A phenylalanine sits in the middle of the binding site on this HPF/RaiA family ribosome-associated protein, on a strand flanked by charged side chains. A 94-residue minibinder pairs with that strand backbone to backbone. Nothing here comes from an assay: the structures and all effects on binding are computed predictions.

Target sequence: MVVNIQYQKMKASESLNKILLKKLDKIGERYSWVIKANVLFKLENDRTGAQSNICEIELSAPGPRLFAKSKTDNFEKSMADTINELNKQLEKRQGVFIRH

Starting binder: MLVMQIVREEENSVDVAIFYEDPNKIGAGYVLRFKKKDGKLIVPDDPDDLWNEGEPKDLAKIFRKALLKKAKVSDEEFMKRLREFLRNNGIKIN

Predicted structure:
């Protein structure tokens, strides 16, 4: 799986990259038909000054690219929630491939 | 709630994520790629023609129907929102 990681309005984090790549390696092992991941970590402030730690992931696979996104107060949590949602979507898509 | 977001804009295409965002701010959906012709993004009138080049047409329809069912949005309303979303983002469409 080819992985592209981008950071917006924040510094790159080697610890986030390491955790993310480990989680994506697990996905690639289970779903070998996933060929690419585009990942965005983004810091966003609302009008009250509260910060949202956003993780967005696109997975390239047969059919439309999968997309998941999470906003929380912690990047590791947002990444975990996004990955969990992608695993749900991947299981559904695998079922479509298997079902005639 | 049904949400649309530009995730990539290139010289000859625009990628739009279309997803359902739940109350816990977790969004799940898929990405459509629209190609430009003569300086305008080509958006079909028929929702059954919304599929990405090189992808199975039936899969795009299956995932659209599932998403819109969850969001409780008709195909007609979806196409209206998609065109409005693109125009509101300053994108020229057919």

Each mutant is built from and compared with the reference, meaning the best design so far, initially the starting binder. All substitutions are in the binder.

## Mutant 1: G29→H

Binder G29, in a loop, forms a backbone hydrogen bond with the central phenylalanine, target F67. Does G29→H leave predicted binding unchanged?

Result: No, predicted binding goes down sharply. The mutant cannot be placed reliably on the target, perhaps because the backbones pair too closely to admit a ring.

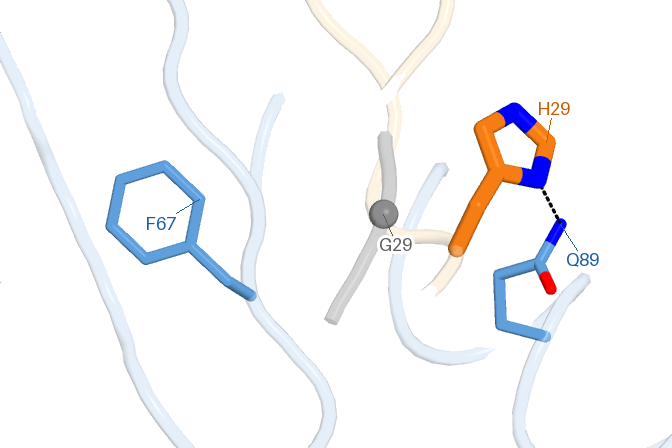
G29→H beside target F67 and Q89, with old side chains in gray, new ones in orange and target residues in blue. Only one of the repeated predictions is pictured each time, with dashes for its possible hydrogen bonds; some don't hold up in repeat predictions, and the text doesn't count them.

## Mutant 2: D45→S

Binder D45 lies in a loop and makes no lasting contact with the target. Is D45→S a gain or a loss for predicted binding?

Result: Seemingly neither; the prediction is a wash, so D45 stays. Serine also finds no steady partner, which probably explains why removing the charge matters so little.

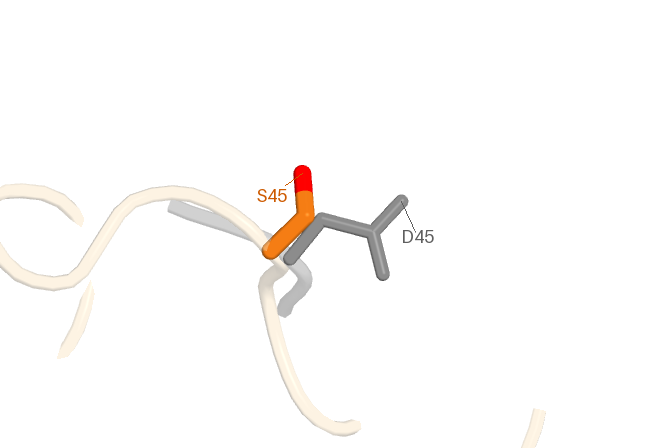
D45→S, with no target residue near enough to draw.

## Mutant 3: V31→K and P56→Y

Binder V31, on strand 4, rests against target E58, R65 and F67 and shares a backbone hydrogen bond with R65. Binder loop residue P56 grazes target G63. Is modelled binding impaired by V31→K with P56→Y?

Result: Yes, it is predicted to be severely impaired, and no dependable binding arrangement emerges. A long, positive lysine may fit poorly beside target R65, but the effects of the two substitutions cannot be separated.

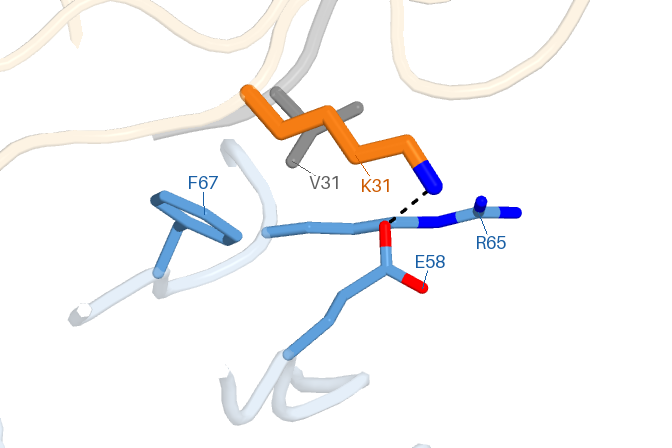
V31→K with target E58, R65 and F67.

## Mutant 4: A17→K

On strand 2, binder A17 sets its methyl group against target F67. True or false: with A17→K, the binder is expected to bind less well than the reference.

Result: True, it is predicted to bind far less well. Its position on the target becomes uncertain. The likely reason is that a space suited to a small nonpolar group cannot take a long, charged one.

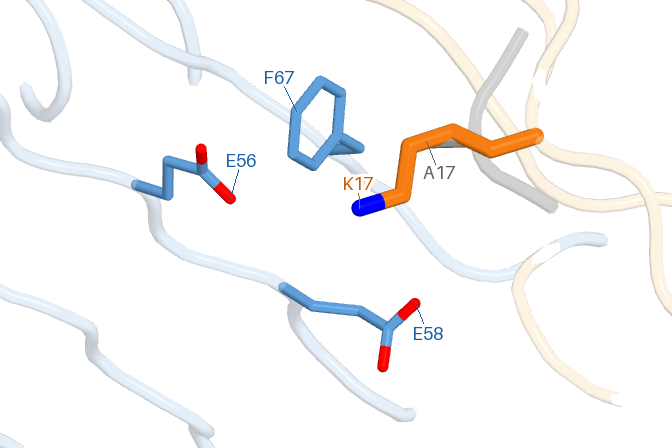
A17→K with target E56, E58 and F67.

## Mutant 5: G29→Y

Binder G29 bonds to the backbone of target F67 and has no side chain to accommodate. Does G29→Y leave computed binding unchanged?

Result: No, computed binding drops steeply, with no trustworthy placement. Although aromatic rings can pack well together, tyrosine here probably obstructs the backbone pairing.

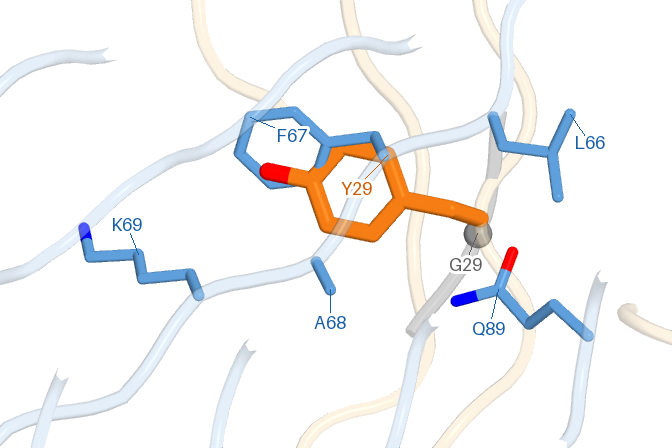
G29→Y overlaid on the reference pose, with target L66, F67, A68, K69 and Q89.

## Mutant 6: V31→Y

Binder V31 nestles among target E58, R65 and F67. Would you expect V31→Y alone to be a gain or a loss for binding?

Result: Seemingly a loss, and the predicted drop is large. The model finds no convincing complex. Tyrosine is generally comfortable in strands, so its bulk is the likelier problem in a space that compact valine fills.

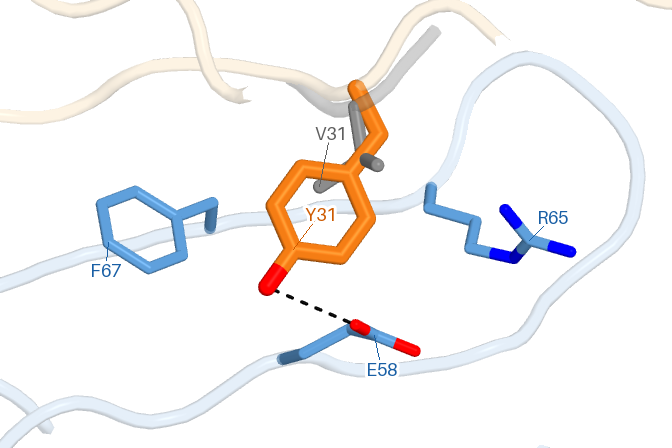
V31→Y with target E58, R65 and F67.

## Mutant 7: K25→G

Binder K25, on strand 3, makes a backbone hydrogen bond with target K71. Is predicted binding impaired by K25→G?

Result: Not at all; predicted binding is enhanced, and this mutant becomes the reference. G25 loses the hydrogen bond and only brushes target K69, S70 and K71, so the contacts do not explain the gain. Removing a positive charge near two target lysines may help.

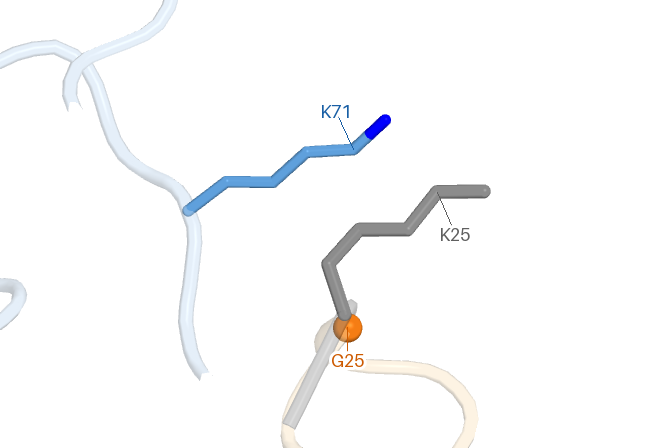
K25→G beside target K71.

## Mutant 8: G29→A

Alanine adds just a methyl group to binder G29, the backbone partner of target F67. True or false: with G29→A, modelled binding falls short of the reference.

Result: True, modelled binding falls far short, and the binder has no reliable position. Together with histidine and tyrosine, this suggests that the site lacks room for any side chain, or needs a backbone shape that glycine adopts most easily.

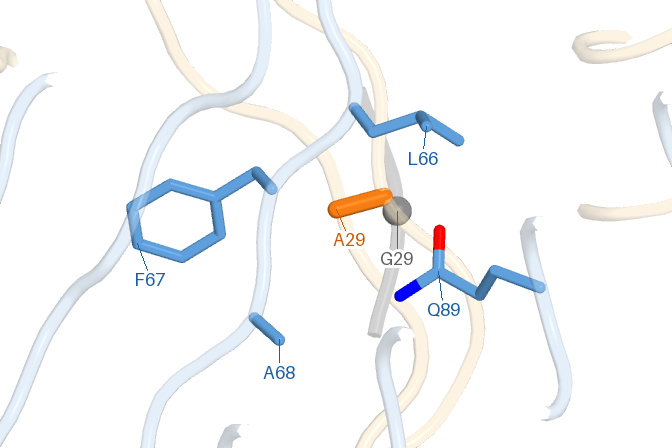
G29→A overlaid on the reference pose, with target L66, F67, A68 and Q89.

## Mutant 9: R8→H

Binder R8, on strand 1, forms a salt bridge with target E58 but also lies near the positive target R65. Does R8→H leave predicted binding unchanged?

Result: Yes, it is essentially unchanged in the prediction, and R8 stays. H8 lies against target E58 and hydrogen-bonds to it, while binder V7 loses contact with target F67. Relief from repulsion may offset the lost salt bridge.

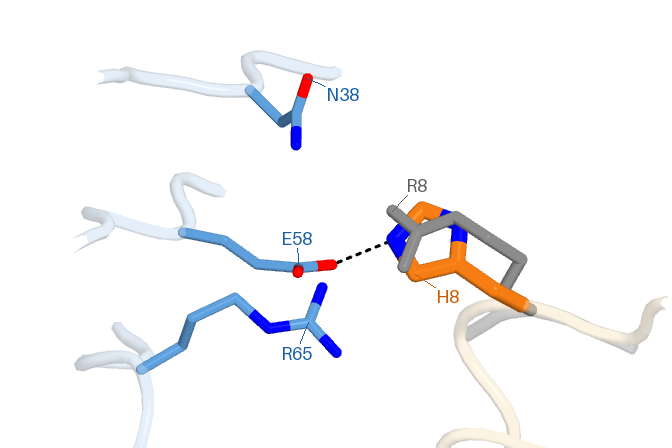
R8→H with target N38, E58 and R65.

## Mutant 10: L32→H

Binder L32 sits on strand 4 without a persistent target contact. In your view, is L32→H a gain or a loss for computed binding?

Result: Seemingly a gain in computed binding, so H32 joins G25 in the reference. The histidine makes only glancing contact with target R65, and binder V7 no longer rests on target F67. These changes offer no clear explanation for the improvement.

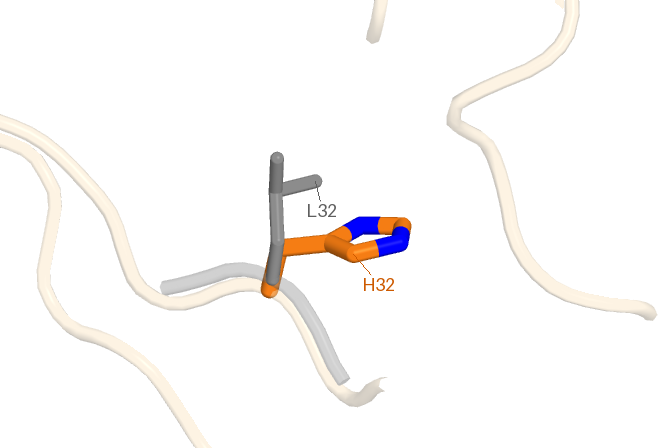
L32→H, with no target residue close enough to show.

## Mutant 11: Y30→W

Binder Y30, on strand 4, leans on P64 in a target loop. Is modelled binding impaired by Y30→W?

Result: Yes, modelled binding is impaired. W30 still meets target P64, so a missing partner is not the cause. The larger double ring may be harder to seat beside the loop.

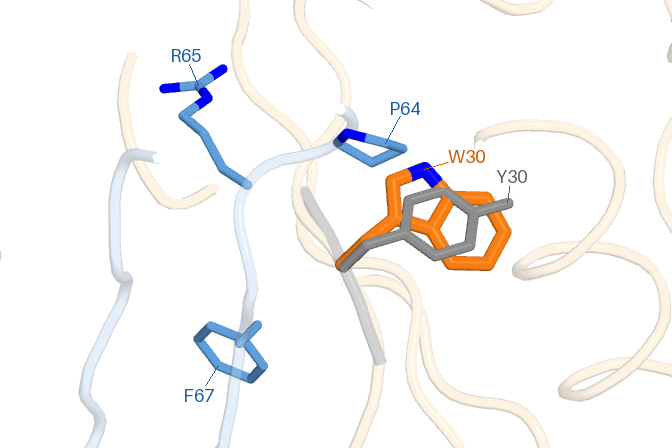
Y30→W with target P64, R65 and F67.

## Mutant 12: Q5→Y

On strand 1, binder Q5 hydrogen-bonds to target E56 and K69. True or false: with Q5→Y, the binder is no longer predicted to bind as well as the reference.

Result: True, it is expected to bind less well. Y5 keeps a hydrogen bond to target E56 and presses against E56 and F67, but loses the bond to K69. Glutamine's amide, with its separate donor and acceptor, seems better suited to bridging these opposite charges.

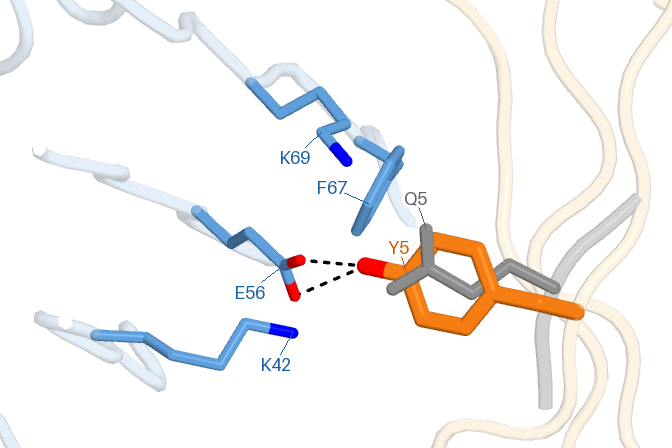
Q5→Y with target K42, E56, F67 and K69.

## Mutant 13: I26→T and V31→D

Binder I26, on strand 3, touches target E85, while binder V31 sits against target E58, R65 and F67. Does I26→T with V31→D leave computed binding unchanged?

Result: No, computed binding goes down greatly. T26 retains target E85 and adds a hydrogen bond to target S70. D31 keeps the backbone bond and gains a salt bridge with target R65, but it leaves F67 and puts negative charge against E58. That repulsion and the lost nonpolar contact may outweigh the new bonds, though neither substitution is tested alone.

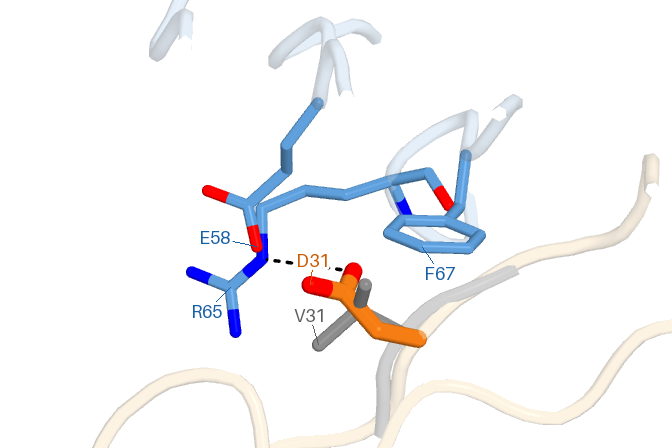
V31→D with target E58, R65 and F67.

## Mutant 14: V31→P and H32→E

Binder V31 bonds to the backbone of target R65, a residue that binder H32 only skims. Is V31→P with H32→E a predicted gain or loss?

Result: Seemingly a heavy loss in predicted binding. P31 still touches target E58, R65 and F67, but the backbone bond disappears. E32 barely reaches R65. Elsewhere, binder W51 picks up target P64 and binder L59 leaves target G63. Proline lacks the amide hydrogen used in strand pairing, making it the likelier cause, although E32 may contribute.

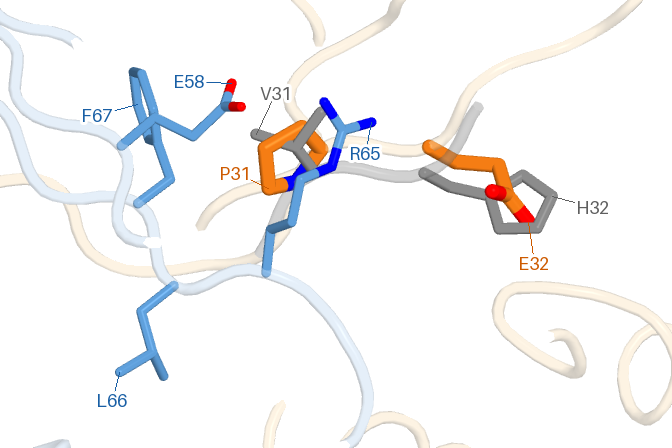
V31→P and H32→E with target E58, R65, L66 and F67.

## Mutant 15: Y30→E

Binder Y30 offers an aromatic side chain to target P64. Is predicted binding impaired by Y30→E?

Result: No, predicted binding is about preserved, and the reference stays as it is. E30 also lies against target P64, possibly through its methylene groups, which suggests that this contact does not require a ring.

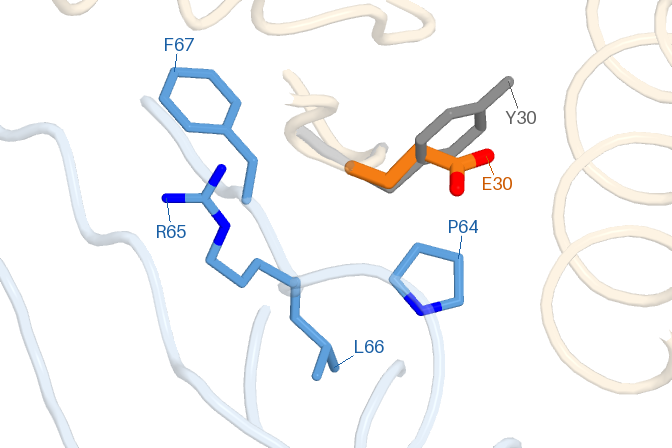
Y30→E with target P64, R65, L66 and F67.

## Mutant 16: Y30→I and W51→H

Binder Y30 contacts target P64, whereas binder loop residue W51 has no steady target partner. True or false: with Y30→I and W51→H, computed binding is weaker than the reference's.

Result: False; computed binding is now better, and both substitutions are kept. I30 holds the contact with target P64, and H51 has no lasting partner. On binder helix 1, D58 and L59 now meet target H100, and I62 meets target V96. Smaller side chains may let the helix settle closer, but neither substitution can be credited alone.

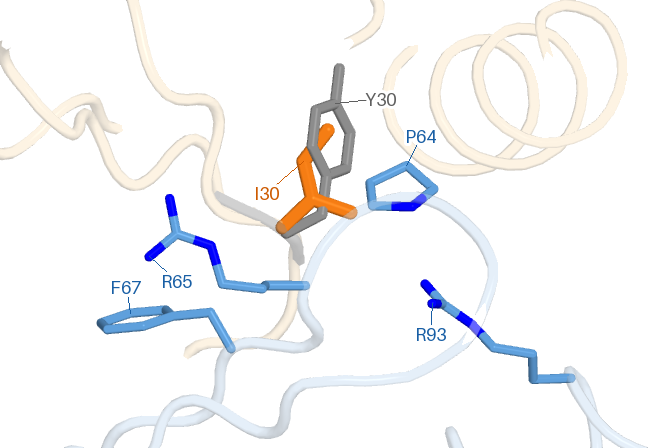
Y30→I with target P64, R65, F67 and R93.

## Mutant 17: G29→S and I30→D

Binder G29 pairs with the backbone of target F67, and binder I30 rests on target P64. Does G29→S with I30→D leave modelled binding unchanged?

Result: No, modelled binding falls dramatically, leaving no credible placement. Serine probably disturbs position 29 as alanine does, though a short, charged aspartate beside target P64 may add to the loss.

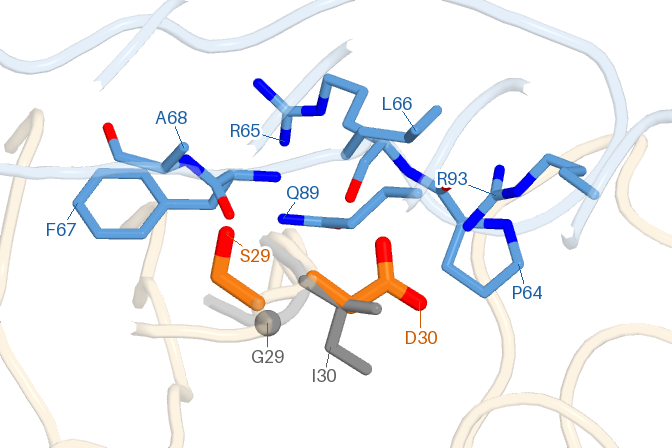
G29→S and I30→D overlaid on the reference pose, with target residues including P64, F67, Q89 and R93.

## The resulting binder

The best design overall is mutant 16, which carries K25→G, Y30→I, L32→H and W51→H. It is predicted to bind far better than the starting binder, and its interface is modelled with confidence.

Final sequence: MLVMQIVREEENSVDVAIFYEDPNGIGAGIVHRFKKKDGKLIVPDDPDDLHNEGEPKDLAKIFRKALLKKAKVSDEEFMKRLREFLRNNGIKIN

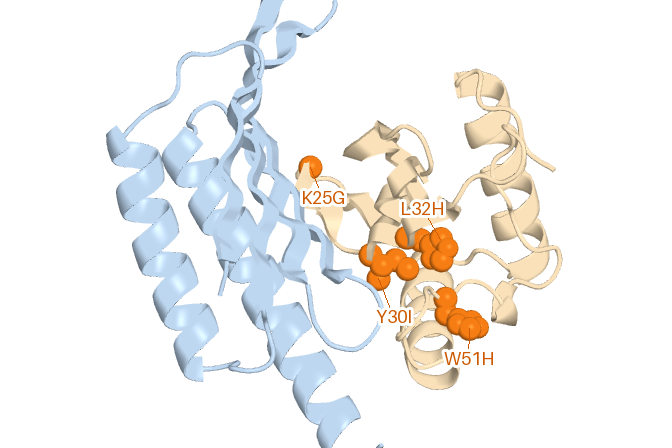
The whole final complex, with the target in pale blue, the binder in pale orange and side chains that differ from the start as orange spheres.

The predictions favor a binder that preserves backbone pairing, here from binder G27, G29 and V31 to target K69, F67 and R65 respectively. They call for glycine at binder position 29 and compact nonpolar side chains around target F67, with alanine at 17 and valine at 31; binder F19 shares that contact but is untested. Glutamine at binder position 5 suits target E56 and K69, while either arginine or histidine at 8 serves target E58.

Against target P64, binder position 30 accepts tyrosine, glutamate or isoleucine. Isoleucine together with H51 does best, with the binder's helix reaching target V96 and H100. Binder G25 and H32 are also favored, for reasons the contacts leave open. The predictions argue against a side chain at 29, lysine at 17, tryptophan at 30, and tyrosine at 5 or 31. Charge or proline at 31 also looks unfavorable, although that evidence comes only from paired substitutions.